Changes to an antibody Fv designed against the mRNA interferase MazF

The target, MazF from Pseudobutyrivibrio: MKEFYQGDIIKINGFGNVFLIVSKNAFIKERKMFHVSPIVNTDLINPMNIPINGVEGTEGTVICEEIKLIDPVARVCNKVDRINYWSIINISDAIQGMFEYD

The starting Fv: VH: EVQLQQSGAELVKPGASVKLSCKASGYTFTRNIFHWVKQRPGQGLEWIGLIIPLLDSTYYNEKFKTRATLTVDKSSSTAYMQLSSLTSEDSAVYYCARSGLRGKQKGMDVWGTGTTVTVSS VL: QIVLTQSPALMAASPGEKVTITCSVSSSINTAFLHWYQQKSETSPKPWIYGASNLASGVPIRFSGSGSGTSYSLTISSLEAEDAATYYCQQSASDINTFGGGTKLEIK

A model of the two together, with the target as the first chain:
Amino acid sequence: MKEFYQGDIIKINGFGNVFLIVSKNAFIKERKMFHVSPIVNTDLINPMNIPINGVEGTEGTVICEEIKLIDPVARVCNKVDRINYWSIINISDAIQGMFEYD
Amino acid sequence: EVQLQQSGAELVKPGASVKLSCKASGYTFTRNIFHWVKQRPGQGLEWIGLIIPLLDSTYYNEKFKTRATLTVDKSSSTAYMQLSSLTSEDSAVYYCARSGLRGKQKGMDVWGTGTTVTVSS
Amino acid sequence: QIVLTQSPALMAASPGEKVTITCSVSSSINTAFLHWYQQKSETSPKPWIYGASNLASGVPIRFSGSGSGTSYSLTISSLEAEDAATYYCQQSASDINTFGGGTKLEIK
């Protein structure tokens, strides 16, 4: 079975865009599933849309408010890139901020 | 506002080490990236490395990774750079600078005034 | 390591002229991670343009930035005497950041 990690950029069969794995590695190891946010081309400026650069040259913006749970047994997923590690802080902060108490 | 206060000028001998400090104020220390930048007289800017206090992570320019050590003291909101095995080529102004972690990155948007290091025999 | 090459290294221009400084990047990067700094003699660099095209606070509107991929530029629409400085591009797309070599701009 392929191994997937936080910060991986993946292609999921049936979708036109690529996705960023946002779940932490302990969650992925325990549950054998992961959460993703889409990577798109956009010029939107807001705290939930975070530009990234992949090590293998992926360019785009992560749409942090869009989160899907993916079962890699049920869907064909292939790793195509990964983000620089410190970028995950900004993305995780955006996602966490969306779910804080009022 | 974030302010970066750097330590005073250093006069050191070849082969010695120096430890420079950069004290941050007016902002949450752990939510920043701290950079160190070298500039020799009449020369350009050379990136040394960065430290991310939240992650205890460091990244170094290959040229410096065997001699430079970046650390932080979270309790005093201070970043440090130690540079060892000094030569005359290390005589320069050393800047600290910060980038915020929130939202889109705005580059190094706060800079210290620099610390002059002079290496003389 | 991503290499930034600035051109020209040194230039002089008269007040009122349009000035363009270029920054070439060894591999394509997202424009959000290309930044420019202004530095005058014996002072710290100042943030000038971030994310290729966004002016930092206090930067005159005669300055603009543009570009994408591997090619970026800083333009001064009508040069003023206080614009004499050295300008650096910098990338933060990699965890290993890099600066361009700088462009020193002098007033004729």

In the starting model, the heavy chain packs against target Y85, W86 and I89 on a helix, and heavy-chain R31 forms a salt bridge with target D93. The light chain covers target strand residues P51 to N53 and hydrogen-bonds to target E59 and G60. Numbering is sequential along each chain, not by an antibody scheme. All structures, and all gains or losses in binding, are computed rather than measured.

The first trial combines heavy-chain S57V and K106Y, at positions with no steady target contact. The variant may well bind more tightly than the starting sequence, and becomes the parent sequence. V57 packs on target Y85, while Y106 makes no steady contact and heavy-chain Q105 leaves target W86. Nonpolar valine plausibly suits the tyrosine ring, although neither change is tested alone.

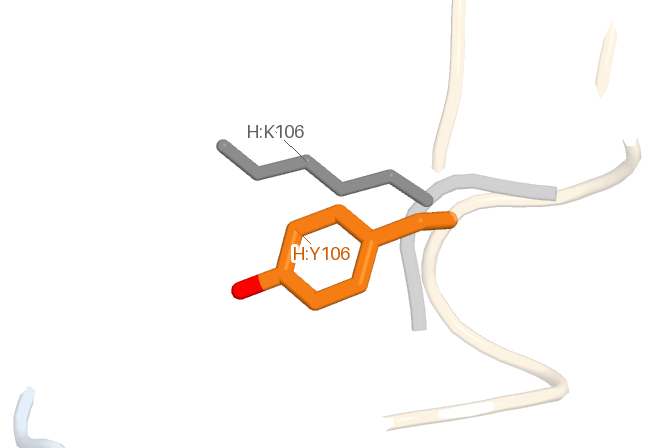
Heavy-chain K106Y, with no target residue near enough to draw; close-ups show old side chains in gray, new ones in orange and target residues in blue. Throughout, dashed lines are the polar contacts of just the one model drawn; some don't hold up in repeat predictions, and the text doesn't count them.

The next trial pairs heavy-chain L101T with light-chain A93V. L101 grazes target I89 and N90; A93 packs on target N53 and makes a backbone hydrogen bond to target N84. Predicted binding is greatly diminished, and no reliable pose emerges. Threonine may offer too little nonpolar surface, or valine may crowd a space suited to alanine.

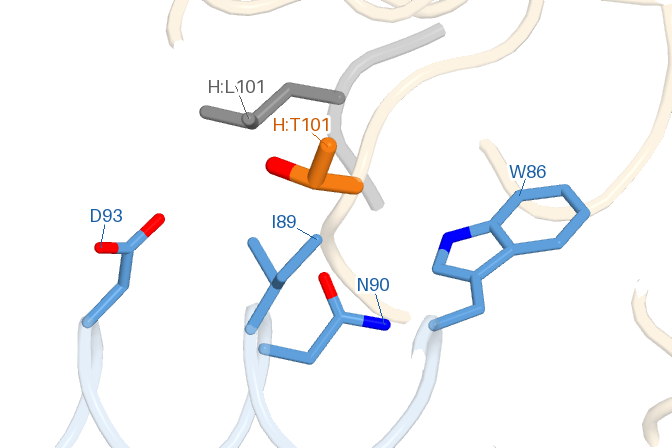
Heavy-chain L101T with target W86, I89, N90 and D93.

Heavy-chain L55K and L101I follow. L55 rests on target Y85 and I89, and L101 lies at the edge of target I89 and N90. Modelled binding surpasses that of the parent sequence, and both changes are kept. I101 packs on both its neighbours and makes a backbone hydrogen bond to N90. K55 retains only Y85, which heavy-chain I52 now also reaches. Isoleucine's branching may fit the helix better, but the gain belongs to the pair.

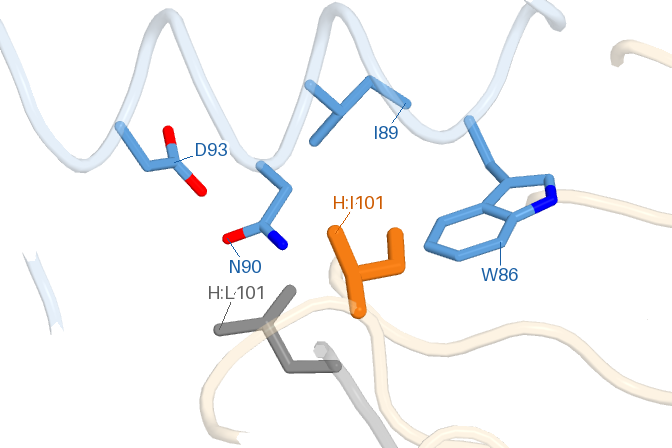
Heavy-chain L101I with target W86, I89, N90 and D93.

Heavy-chain I52K replaces a residue lying on target Y85 and W86, while light-chain A93K replaces the alanine against target N53 and N84. This variant may well bind far less tightly than the parent sequence. Its placement is uncertain, possibly because long, charged side chains are hard to bury at these packed positions.

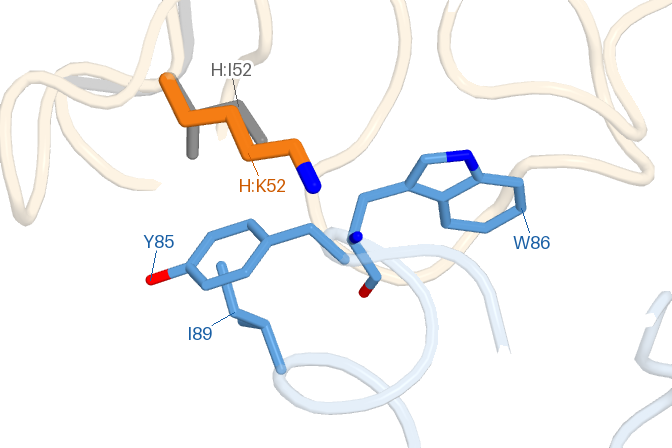
Heavy-chain I52K laid onto the parent sequence's pose, with target Y85, W86 and I89.

Heavy-chain I52K is then paired with heavy-chain I33L; both isoleucines contact target W86. Computed binding falls sharply, leaving no dependable pose. The lysine shared with the previous trial is a likely cause, although I33L could contribute.

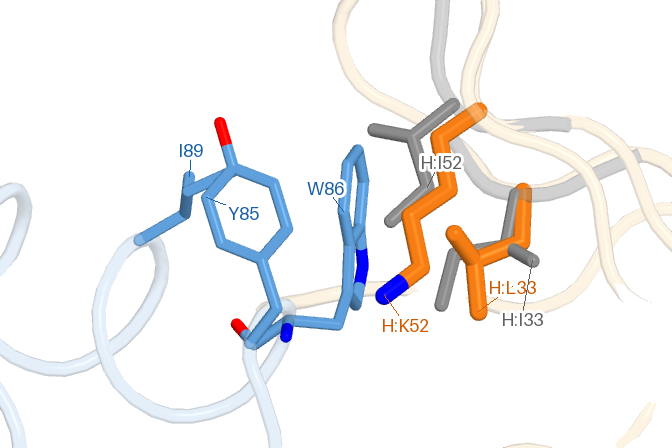
Heavy-chain I52K and I33L with target Y85, W86 and I89.

Another trial joins heavy-chain I52L, against the same two aromatic rings, to light-chain I29K, where isoleucine brushes target N53 and E59. Predicted binding trails far behind that of the parent sequence, and the complex is poorly defined. Leucine preserves hydrophobicity, so shape may matter at position 52, but the lysine could equally be responsible.

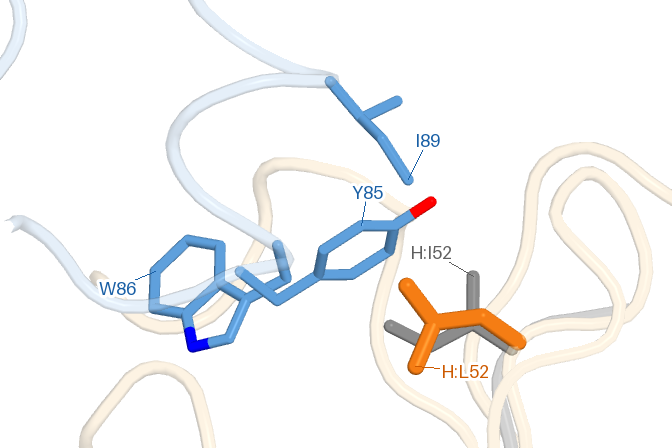
Heavy-chain I52L laid onto the parent sequence's pose, with target Y85, W86 and I89.

Heavy-chain F29S removes an aromatic ring with no steady target contact. Taken alone, the change may well leave binding about as tight as before, and it is not carried forward. Serine also stays clear of the target, consistent with a position outside the interface.

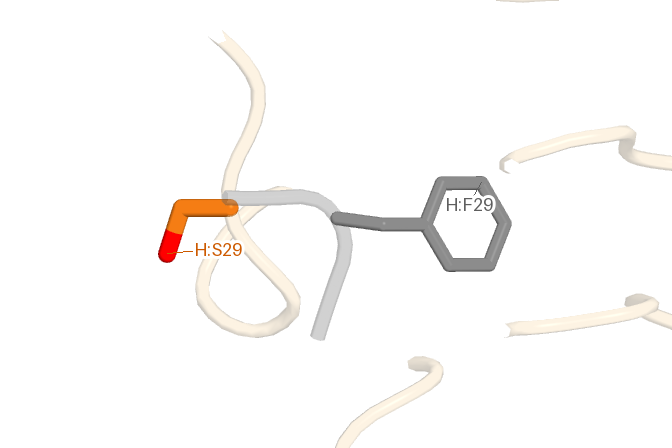
Heavy-chain F29S, with no target residue near enough to draw.

Heavy-chain I33L and K104D are next combined with light-chain A32I. The old residues pack on target W86, skim target I45 and pack on target P51, respectively. Expected binding is much diminished, and the model finds no convincing arrangement. Altered branching, reversed charge and added bulk are all possible causes.

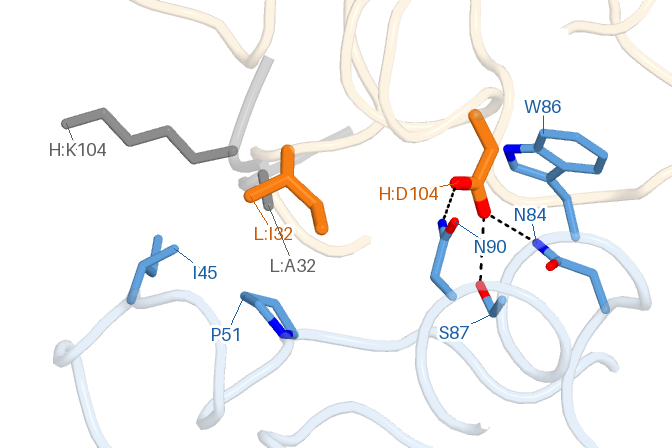
Light-chain A32I and heavy-chain K104D with target I45, P51, N84, W86, S87 and N90.

Heavy-chain I52T changes only the isoleucine on target Y85 and W86. Modelled binding trails that of the parent sequence. T52 loses both rings and only grazes target I89, while light-chain D95 gains contact with Y85. Threonine is branched like isoleucine but smaller and polar. Together with the lysine and leucine variants, this suggests a need for both isoleucine's shape and its nonpolar bulk.

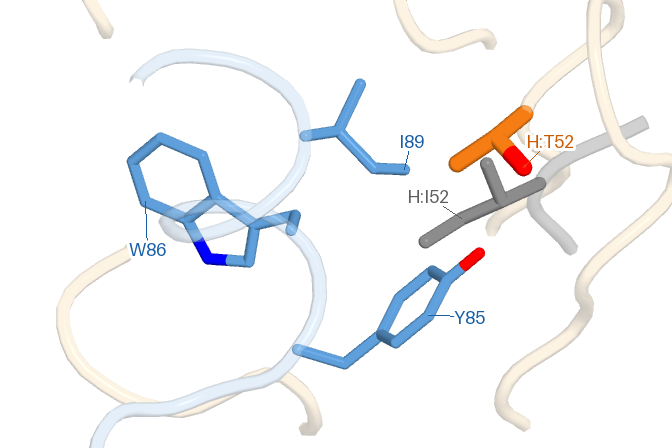
Heavy-chain I52T with target Y85, W86 and I89.

The following trial combines heavy-chain V57I and light-chain F33S. V57 touches target Y85, and F33 spans target P51, I52, N53 and W86. The variant may well bind much more weakly than the parent sequence, and cannot be placed with confidence. Losing a ring that bridges strand and helix seems the likelier cause, although V57I is not excluded.

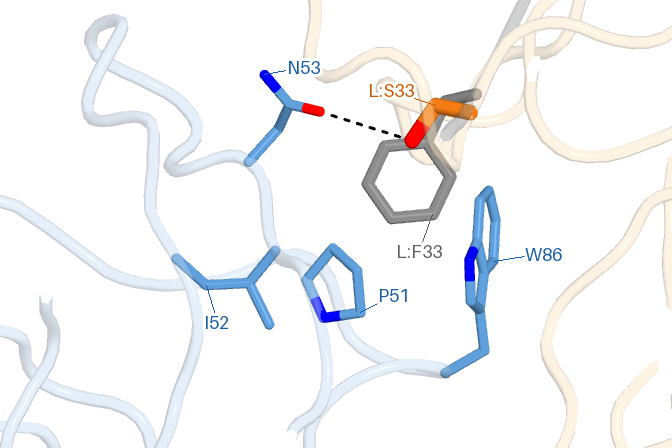
Light-chain F33S with target P51, I52, N53 and W86.

Heavy-chain N32T and light-chain A56E and N97L alter positions without steady target contacts. Predicted binding is enhanced, and all three enter the parent sequence. Only L97 reaches the target, packing on W86, which heavy-chain Y59 now also contacts. Light-chain N30 packs on target N53, light-chain A93 loses its bond to target N84, and light-chain D95 exchanges target N84 and Y85 for a salt bridge with target R82. Added nonpolar cover for the tryptophan is a plausible explanation, though no change is isolated.

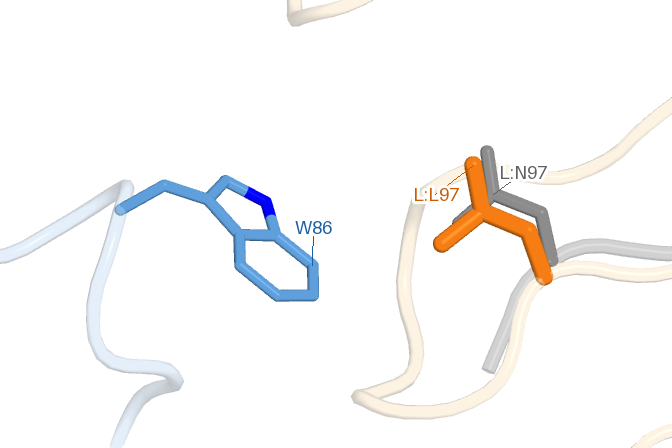
Light-chain N97L with target W86.

Heavy-chain Y59I and I101Y are tested with light-chain I29T. Y59 lies on target Y85 and W86, I101 on target I89 and N90, and I29 lightly against target N53 and E59. Computed binding falls far short of that of the parent sequence. T29 keeps its marginal contacts, but I59 and Y101 make no steady ones. Despite some new contacts elsewhere, heavy-chain I52, L54 and Y106 lose target W86, I89 and N90, respectively. A shorter residue at 59 and a bulkier one at 101 may unseat the heavy chain from the helix.

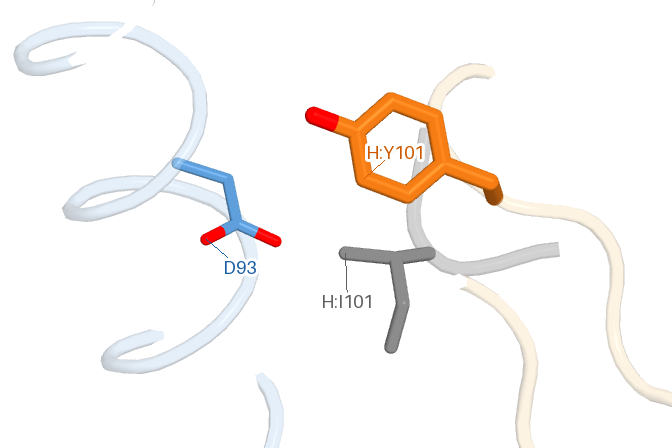
Heavy-chain I101Y with target D93, the old binder laid onto the new pose.

Heavy-chain Y59M then replaces the same ring, alongside light-chain N30E. N30 hydrogen-bonds to the backbone of target I52 and G60, bonds through its own backbone to target N53, and packs on target N53 and E59. The variant may well bind far less tightly than the parent sequence, and its pose is unresolved. Glutamate lacks asparagine's side-chain hydrogen-bond donor and brings negative charge near E59; loss of the tyrosine may also count.

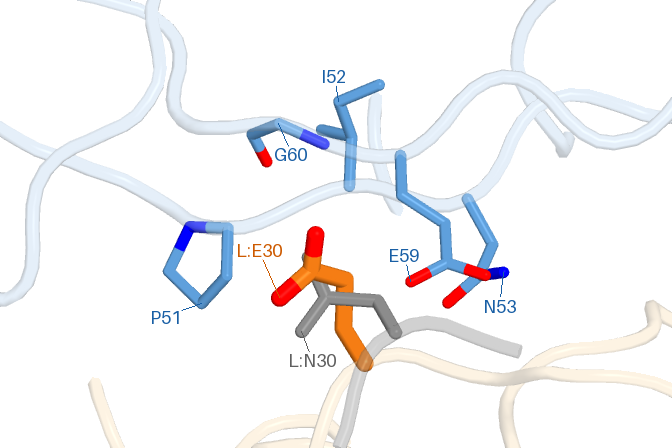
Light-chain N30E with target P51, I52, N53, E59 and G60.

Heavy-chain Q105Y changes a glutamine that now packs on target P51. Predicted binding is enhanced, and the change is retained. Y105 keeps that contact, while light-chain N30 stops packing on target N53. Aromatic rings stack well on proline, which may explain a gain that involves no new partner.

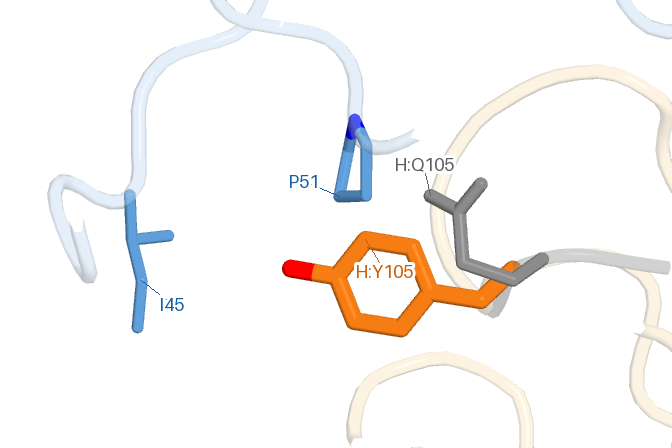
Heavy-chain Q105Y with target I45 and P51.

Heavy-chain K104G and light-chain T31R replace residues with no steady target contact in the parent sequence. Modelled binding drops far below that of the parent sequence. Neither new residue holds a contact, so direct interactions do not explain the result. Heavy-chain L54 and I101 leave target I89, which heavy-chain I52 picks up, and light-chain D95 trades its target R82 salt bridge for packing on target N84. Glycine may loosen the loop.

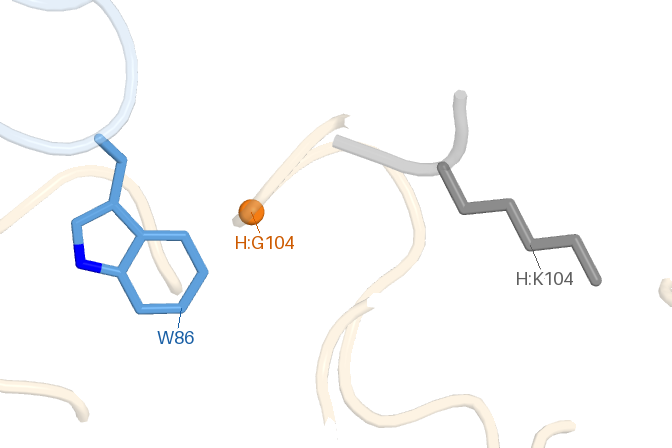
Heavy-chain K104G with target W86, the old binder laid onto the new pose.

The best design carries heavy-chain N32T, L55K, S57V, L101I, Q105Y and K106Y with light-chain A56E and N97L. It has a confidently modelled interface and is predicted to bind far better than the starting Fv.

Its sequence: VH: EVQLQQSGAELVKPGASVKLSCKASGYTFTRTIFHWVKQRPGQGLEWIGLIIPLKDVTYYNEKFKTRATLTVDKSSSTAYMQLSSLTSEDSAVYYCARSGIRGKYYGMDVWGTGTTVTVSS VL: QIVLTQSPALMAASPGEKVTITCSVSSSINTAFLHWYQQKSETSPKPWIYGASNLESGVPIRFSGSGSGTSYSLTISSLEAEDAATYYCQQSASDILTFGGGTKLEIK

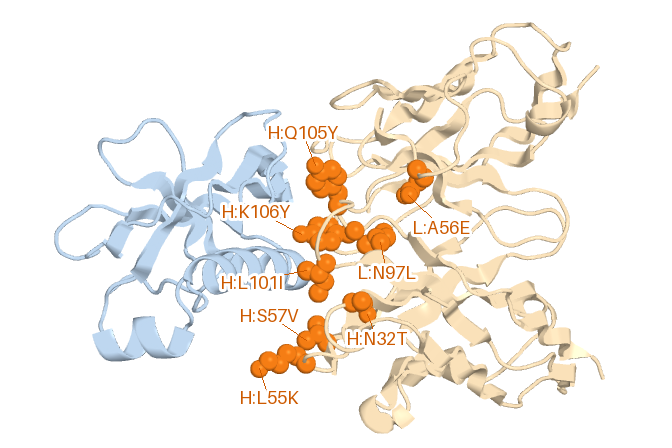
The final complex, with the target pale blue, the binder pale orange and side chains that differ from the start as orange spheres.

The predictions favor surrounding target W86 with nonpolar and aromatic side chains: heavy-chain I33, L50, I52, Y59 and Y106, and light-chain L97. Along the helix, they favor heavy-chain V57 and K55 on target Y85, and heavy-chain L54 and I101 on target I89, with I101 and Y106 hydrogen-bonding to target N90. Target P51 appears to suit aromatic partners, heavy-chain Y105 and light-chain F33. The polar anchors are light-chain N30 on the target backbone, light-chain S28 on target E59, and salt bridges from heavy-chain R31 to target D93 and light-chain D95 to target R82.

The clearest change to avoid is a smaller, polar residue at heavy-chain 52. On evidence from combined changes only, the predictions also disfavor charge at heavy-chain 52 or light-chain 30, extra bulk at light-chain 32 or 93, threonine or tyrosine at heavy-chain 101, and removal of the rings at heavy-chain 59 and light-chain 33.